# A nanobody at the helices and loops of a bacterial STAS domain protein

The surface covered by this nanobody, on a bacterial STAS domain-containing protein, had three parts. Helices near the target's C-terminus offered nonpolar side chains bordered by polar ones. A neighboring patch carried two arginines, an aspartate and a phenylalanine, and the N-terminal segment added a run of largely hydrophobic residues.

Target sequence: MLFIWFPFSNDVNNNSSILFGLFDEFLWVRCSGRGSFANSPTVKSLGDDYIASGGRLIVIDLETCSGIDSTFMGTLAGLSRRLLPIGGSVQIASPSERCLSALESLGLDALLSIEPPTAPWRGKVEQIRAALGTENAPSVHLDAKEQTLHVLNSHLTLSEMSEENEEKFRNVTDCLKEELERQNDQ

Starting nanobody sequence: QVQLVESGGGLVQPGGSLRLSCAASGRNFLLYYMNWVRQPPGKGLEWVSGISAIDGDTTYADSVEGRFTIIRDNDKKMVYLQMTSLKTEDTAVYYCARTTILDGKMDYEGQGTQVTVSS

Backbone model:
Amino acid sequence: MLFIWFPFSNDVNNNSSILFGLFDEFLWVRCSGRGSFANSPTVKSLGDDYIASGGRLIVIDLETCSGIDSTFMGTLAGLSRRLLPIGGSVQIASPSERCLSALESLGLDALLSIEPPTAPWRGKVEQIRAALGTENAPSVHLDAKEQTLHVLNSHLTLSEMSEENEEKFRNVTDCLKEELERQNDQ
Amino acid sequence: QVQLVESGGGLVQPGGSLRLSCAASGRNFLLYYMNWVRQPPGKGLEWVSGISAIDGDTTYADSVEGRFTIIRDNDKKMVYLQMTSLKTEDTAVYYCARTTILDGKMDYEGQGTQVTVSS
Repeated sequence: MLFIWFPFSNDVNNNSSILFGLFDEFLWVRCSGRGSFANSPTVKSLGDDYIASGGRLIVIDLETCSGIDSTFMGTLAGLSRRLLPIGGSVQIASPSERCLSALESLGLDALLSIEPPTAPWRGKVEQIRAALGTENAPSVHLDAKEQTLHVLNSHLTLSEMSEENEEKFRNVTDCLKEELERQNDQ
Repeated sequence: QVQLVESGGGLVQPGGSLRLSCAASGRNFLLYYMNWVRQPPGKGLEWVSGISAIDGDTTYADSVEGRFTIIRDNDKKMVYLQMTSLKTEDTAVYYCARTTILDGKMDYEGQGTQVTVSS
């Protein structure tokens, strides 16, 4: 069997980056390139640590984000559902039309604060971006079972948002549950 | 045990159209980003287009954007590449390739399908 290594284009995961900064009132997370199943564990880990430390406001900067998949969106939804009951929120800064359309297609405009006019970061975005530096967040490596569970939980979160989402993702969540069962029997 | 089978190639004049097909077998088709890659004569592999597993989001190499359309049919486990406005530089063996959302590795095991664009 012959395996050939093939590099991805800049429209795939090769050009993606996650930068972040802790500020007095928020965690700022800047996604460049694609937000996807590949980097959503890193975003989740940053969010989890921030919430555990008492943080309440997470800002996802999508200015240079070329697209987001449903695992990434389910990750944001999961963070928002943890923050809303304790008075926090997940906010979206500078989404492209493509990213905004993706968020709206799954009803995330109801769960996330998109471009809120009264956010504490208003008027400071360029200063914030300049302060982030250039080093990517440490990548989170999940084993196969952890990754399957991450993708499954992200889609279960989206499915719980509406009947339309549940119908959209039913086959995918069934497939992931079967895959998780296969992995448990190994 | 071949899990991806390409077809639909052929000889076509510049400006013409072709539709390539990829039949997938095996479990978990819904968990794969599907891709077309190609190998022009005497050159290495180059990525052409991709379509995401769940939301159907599409991406294209600059050289084919606006001319090629990738399509997937999850019920039939099929991926297509609708090619229009073909150019001689599109001449290549075209392979269907997959990337699982669980580990991100791209693989292809098919024989490919030859597309030849010449006048």

The structures and binding effects described here came from a prediction model, so they are presumably reasonable guesses, and none was measured. Residues are numbered sequentially along each chain, without an antibody numbering scheme. Each variant was made from, and compared with, the best design up to that point, called the baseline.

## The target's N-terminal segment

The first variant changed binder Met106 to Leu, late in the third complementarity-determining region (CDR3). The methionine had rested against target Phe8. The predicted effect of the change was to leave binding about as it was.

Leu106 met target Leu2 instead, and the nanobody shifted. Binder Leu30 and Trp47 gained contacts with target Cys175 and Trp5, while binder Arg27, Asn28 and Leu45 lost some packing. These gains and losses may have roughly cancelled. Met106 was retained.

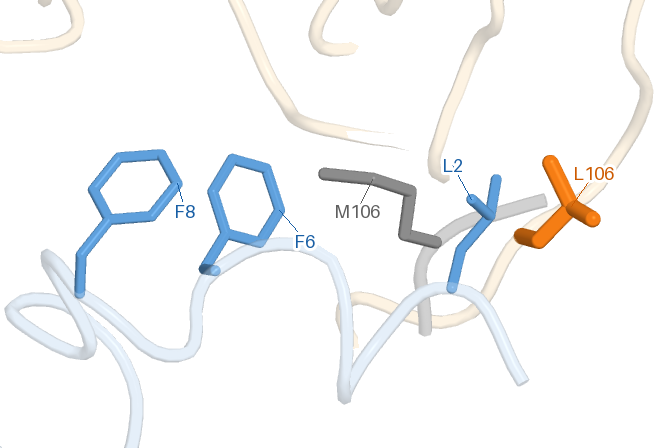
Met106 to Leu near target Leu2, Phe6 and Phe8, with the old side chain in gray, the new one in orange and target residues in blue. Here and below, any dashes link polar atoms that lie close in one sampled model; only those that persist from model to model count as bonds in the text.

## The C-terminal helices and the arginine patch

Binder Asn28 to Tyr, in CDR1, was combined with Asp57 to Tyr, in CDR2. Asn28 had touched target Cys175 and hydrogen-bonded to Glu179, while Asp57 had formed salt bridges with target Arg34 and Arg98. With both tyrosines in place, predicted binding fell.

The variant could not be placed reliably on the target, so its contacts were unknown. Tyrosine is bulky and neutral, and the loss of charge pairing with the arginines was a plausible cause, although either change could have contributed.

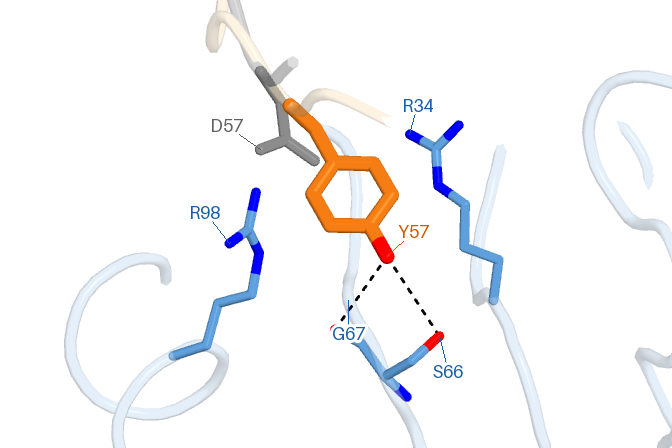
Asp57 to Tyr, with target Arg34, Ser66, Gly67 and Arg98.

Another variant changed binder Leu31 to Ile and Ile54 to Glu. Leu31 had lain against target Cys175 and Leu176, and Ile54 against target His155, Phe169 and Val172. The binding prediction for this pair was a loss.

No dependable structure of the complex emerged. Glutamate would probably pay a price for shedding water in such a nonpolar site, but the altered branching at position 31 might also have disturbed the fit.

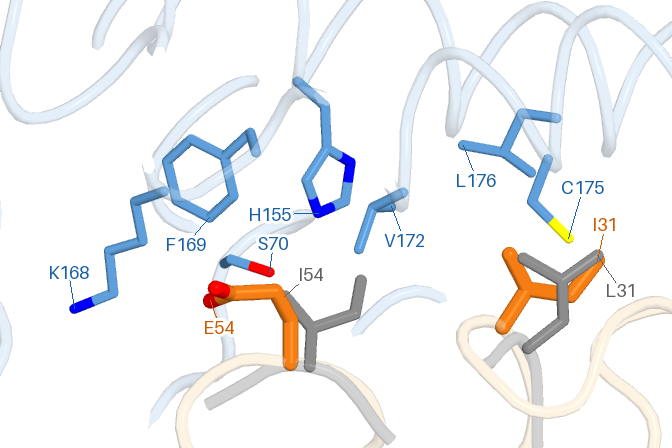
Ile54 to Glu and Leu31 to Ile, with target His155, Phe169, Val172, Cys175 and Leu176.

In CDR3, binder Leu102 to Pro was tried alone. The leucine had reached target Thr148 and Glu179, both in helices. The computed affinity with proline trailed that of the baseline.

Where the proline would sit was uncertain. Its ring restricts the backbone and has less reach than leucine, so it may have reshaped the loop or withdrawn packing from the helices.

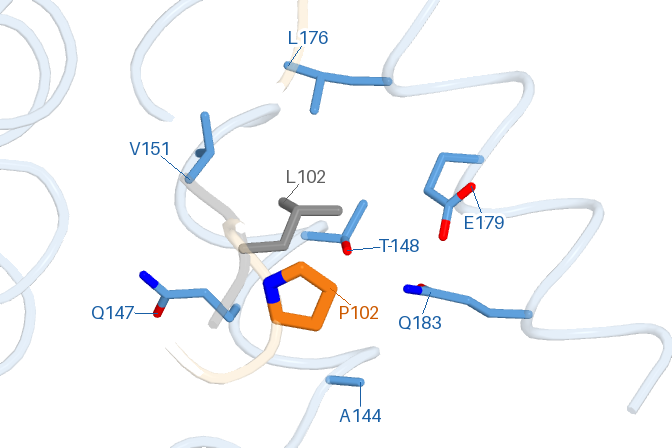
Leu102 to Pro among target residues including Thr148, Val151, Leu176 and Glu179.

Binder Asp57 to Tyr was then paired with Thr58 to Met. Beside the aspartate's salt bridges, Thr58 had made a backbone hydrogen bond to target Arg98. What these changes did to modelled binding was weaken it.

The new contacts could not be assigned. A backbone hydrogen bond can often survive a side-chain replacement, which made position 57 the likelier cause, though this variant did not separate the two.

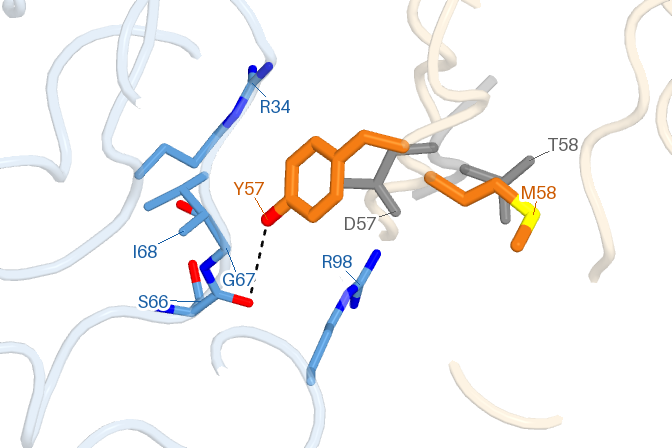
Asp57 to Tyr and Thr58 to Met, with target Arg34, Ser66, Gly67, Ile68 and Arg98.

## Around target Phe37 and Arg34

Two CDR3 positions were enlarged together, binder Ile101 to Phe and Gly104 to Leu. Ile101 had contacted target Phe37 and Val151 and made a backbone hydrogen bond to Gln147. Gly104 had only grazed target Phe37. With the larger residues in place, predicted binding fell.

The prediction gave no trustworthy arrangement of the two proteins. Phenylalanine may have crowded the space that isoleucine filled, or leucine may have suited position 104 poorly.

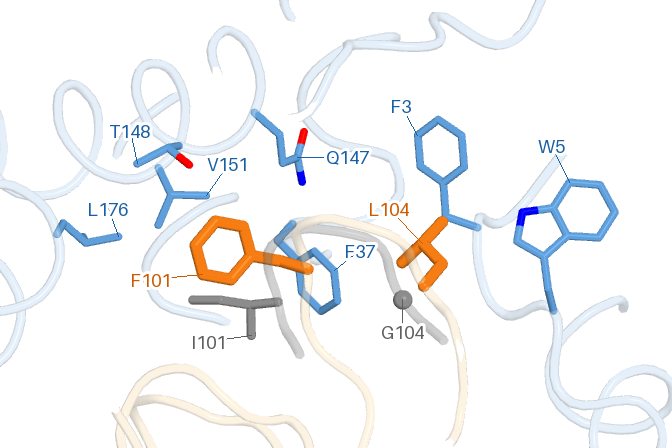
Ile101 to Phe and Gly104 to Leu, with target residues including Phe37, Gln147 and Val151.

Binder Asp57 to Ser put a small, neutral side chain in place of the one paired with target Arg34 and Arg98. The computed verdict on binding was a loss.

Although the bound geometry was unresolved, this single change isolated position 57. Serine adds no bulk, so the missing negative charge was the simplest explanation, and one that also fitted both variants carrying Tyr57.

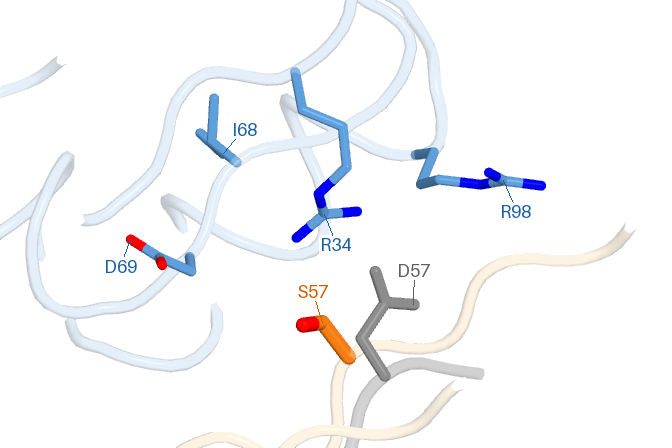
Asp57 to Ser, with target Arg34, Ile68, Asp69 and Arg98.

Binder Thr99 to Ser came with Leu102 to Asp. Thr99 had made no consistent contact with the target, whereas Leu102 had leaned on target Thr148 and Glu179. The predicted affinity of this variant trailed that of the baseline.

Its position on the target remained doubtful. Aspartate at 102 would remove nonpolar surface and could repel target Glu179, but an effect of Ser99 on the loop could not be excluded.

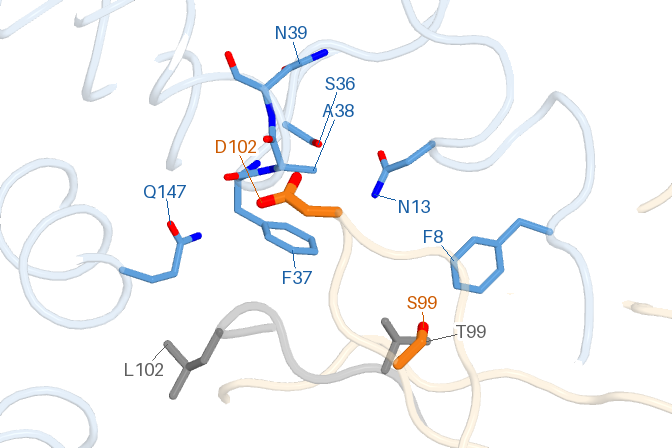
Leu102 to Asp and Thr99 to Ser, laid onto the baseline's pose, with target residues including Phe8, Phe37, Ala38 and Gln147.

The next variant changed binder Asn28 to Asp and Ile101 to Arg. Asn28 had hydrogen-bonded to target Glu179, and Ile101 had sat against target Phe37 and Val151. The expected effect of the pair was to weaken binding.

No reliable contacts could be read, and both changes were chemically suspect. Aspartate would face another acid, and arginine would bring a charge to a hydrophobic site. The starting design was still the baseline.

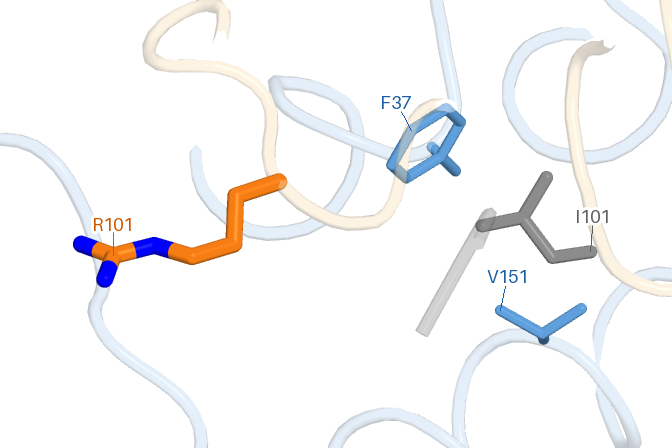
Ile101 to Arg, laid onto the baseline's pose, with target Phe37 and Val151.

Binder Tyr33 to Glu, at the end of CDR1, was combined with Leu102 to Ile. Tyr33 had touched target Phe37 and hydrogen-bonded to Asp69, while Leu102 had met target Thr148 and Glu179. With these changes in place, predicted binding rose, and both entered the baseline.

Glu33 kept the contact with target Phe37 and formed a salt bridge with Arg34, which lost its bridge to binder Asp57. Ile102 lay against target Ala144 and Thr148, and binder Asp55 gained a contact with target Ser70. An acid at 33 plausibly suited the nearby arginine, but this variant alone could not apportion the gain.

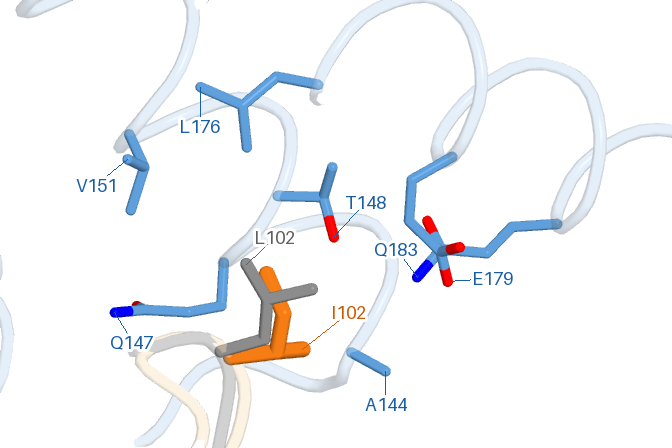
Leu102 to Ile among target residues including Ala144, Gln147, Thr148 and Glu179.

## CDR1 against the helical face

Binder Leu31 to Tyr replaced a residue that now contacted target Cys175, Leu176 and Glu179. The binding prediction for this change was a loss, and leucine stayed.

The complex could not be modelled with confidence. The helical surface may have had too little room for a rigid aromatic ring. A requirement for leucine's particular shape would also be consistent with the earlier variant containing Ile31.

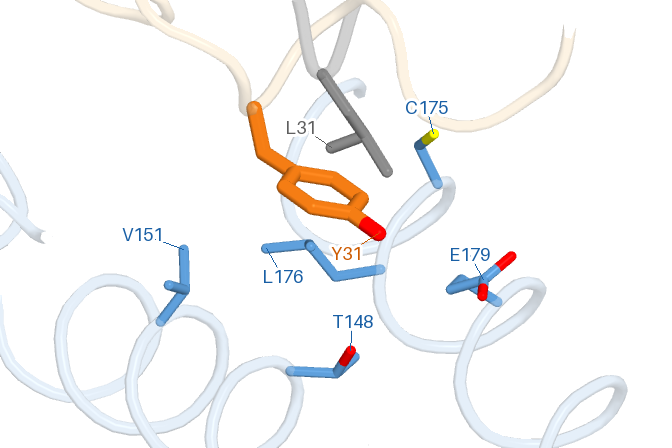
Leu31 to Tyr, with target Thr148, Val151, Cys175, Leu176 and Glu179.

## CDR3 and its surroundings

Binder Thr100 to Asn altered a residue that had only brushed target Phe37. The predicted affinity conferred by asparagine far exceeded that of the baseline, and the change was carried forward.

Asn100 had no stable contact with the target. Elsewhere, binder Trp47 gained a contact with target Val12, and binder Ile102 with target Gln147. These additions did not explain so large a gain. Asparagine may have favored a loop conformation that presented its neighbors better.

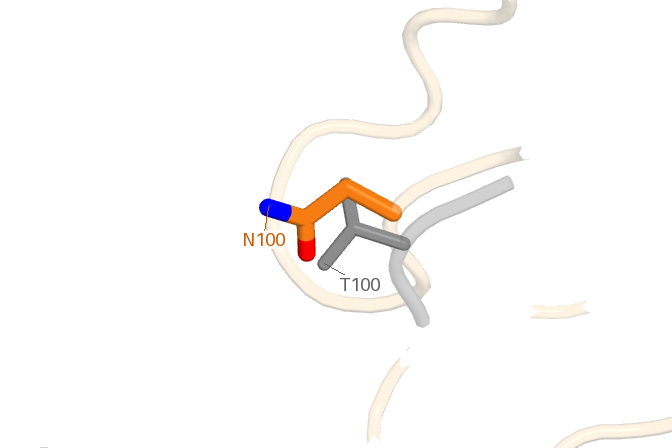
Thr100 to Asn, with no target residue close enough to be drawn.

Binder Gly104 to Phe added a ring at a position with no lasting target contact in this baseline. What the change did to computed binding was strengthen it, and Phe104 was kept.

The ring settled against target Phe37 and Ala38, and the nanobody shifted. Binder Glu33 gained a hydrogen bond to target Ser9, while binder Trp47 left target Val12. Covering nonpolar surface on the target loop probably supplied the benefit. Position 104 could evidently accept bulk, though the earlier Leu104 had been tried in a different loop sequence that included Phe101.

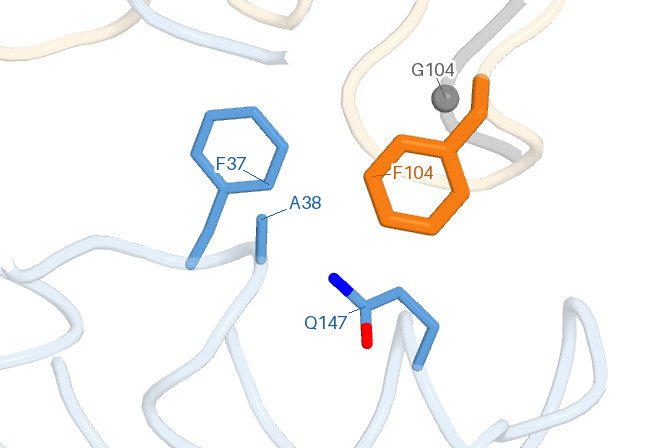
Gly104 to Phe, with target Phe37, Ala38 and Gln147.

Binder Ile102 to Leu restored the starting residue where isoleucine had contacted target Ala144, Gln147 and Thr148. With leucine in place, predicted binding stayed about level, and the baseline kept Ile102.

Leu102 touched target Thr148 and Leu176, apparently trading one adequate fit for another. This suggested that Glu33 had supplied most of the gain when positions 33 and 102 changed together, although CDR3 had since been altered.

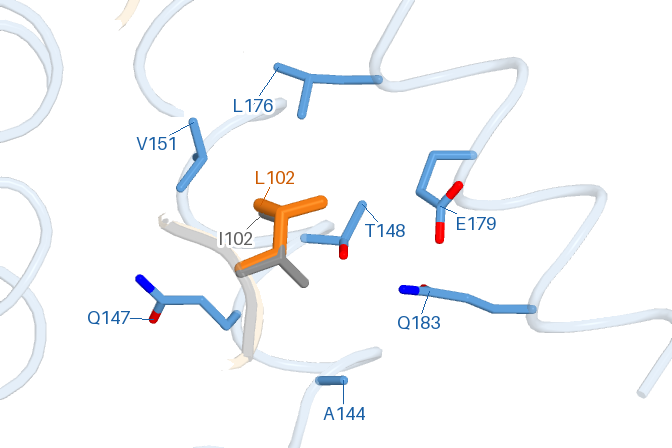
Ile102 to Leu among target residues including Ala144, Gln147, Thr148 and Leu176.

Binder Leu30 to Tyr was paired with Phe104 to Tyr. Leu30 had rested on target Asn171 and Val172, and Phe104 on target Phe37 and Ala38. The computed verdict on binding was a large loss, and neither change was kept.

Both tyrosines retained those contacts, and Tyr104 added a hydrogen bond to target Gln147. Binder Leu45 gained a contact with target Leu2, while binder Glu33 lost its hydrogen bond to target Ser9. The contacts did not account for the size of the loss. Crowding at 30 or partial burial of a hydroxyl at 104 was possible, but neither change was isolated.

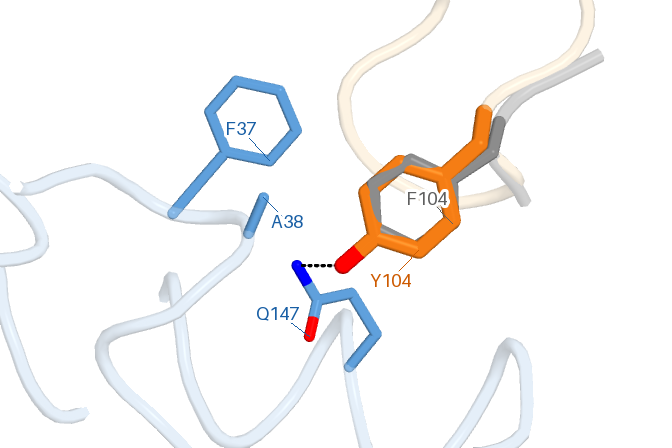
Phe104 to Tyr, with target Phe37, Ala38 and Gln147.

## The whole interface

The best design carried Tyr33 to Glu, Thr100 to Asn, Leu102 to Ile and Gly104 to Phe. It was predicted to bind far better than the start, and its interface was modelled with confidence.

Final nanobody sequence: QVQLVESGGGLVQPGGSLRLSCAASGRNFLLYEMNWVRQPPGKGLEWVSGISAIDGDTTYADSVEGRFTIIRDNDKKMVYLQMTSLKTEDTAVYYCARTNIIDFKMDYEGQGTQVTVSS

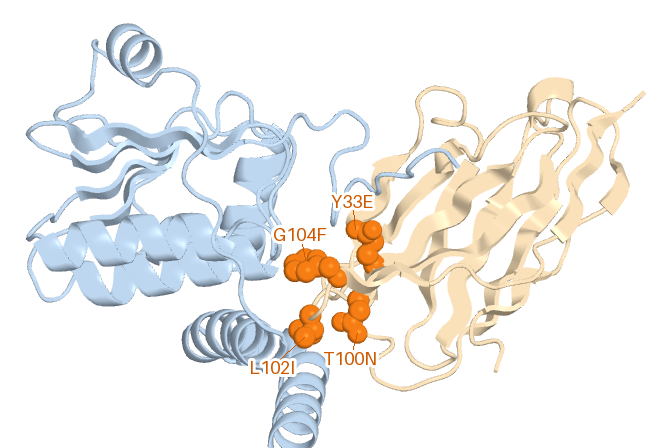
The final complex, with the target in pale blue, the binder in pale orange and side chains that differ from the start as orange spheres.

Along the target's C-terminal helices, the predictions favored aliphatic binder residues: leucine at 30 and 31, isoleucine at 54, and either one at 102. Binder Asn28 added a hydrogen bond to target Glu179. Target Phe37 was best covered by binder Ile101 and Phe104, with asparagine preferred at 100, perhaps for loop shape.

Acids were favored at binder positions 57 and, probably, 33. In the final model, Asp57 paired with target Arg34, while Glu33 hydrogen-bonded to target Ser9 and the backbone of Phe8. Binder framework residues Val37, Leu45 and Trp47 covered the hydrophobic N-terminal segment, although they were never varied.

Single changes argued against serine at binder position 57, proline at 102 and tyrosine at 31. Paired changes warned, less firmly, against charges at 54, 101 and 102, and against tyrosines at 30 and 104 together. Overall, the predictions favored closely fitting hydrophobic side chains on the helices and around target Phe37, with negative charge kept beside the target's arginine patch.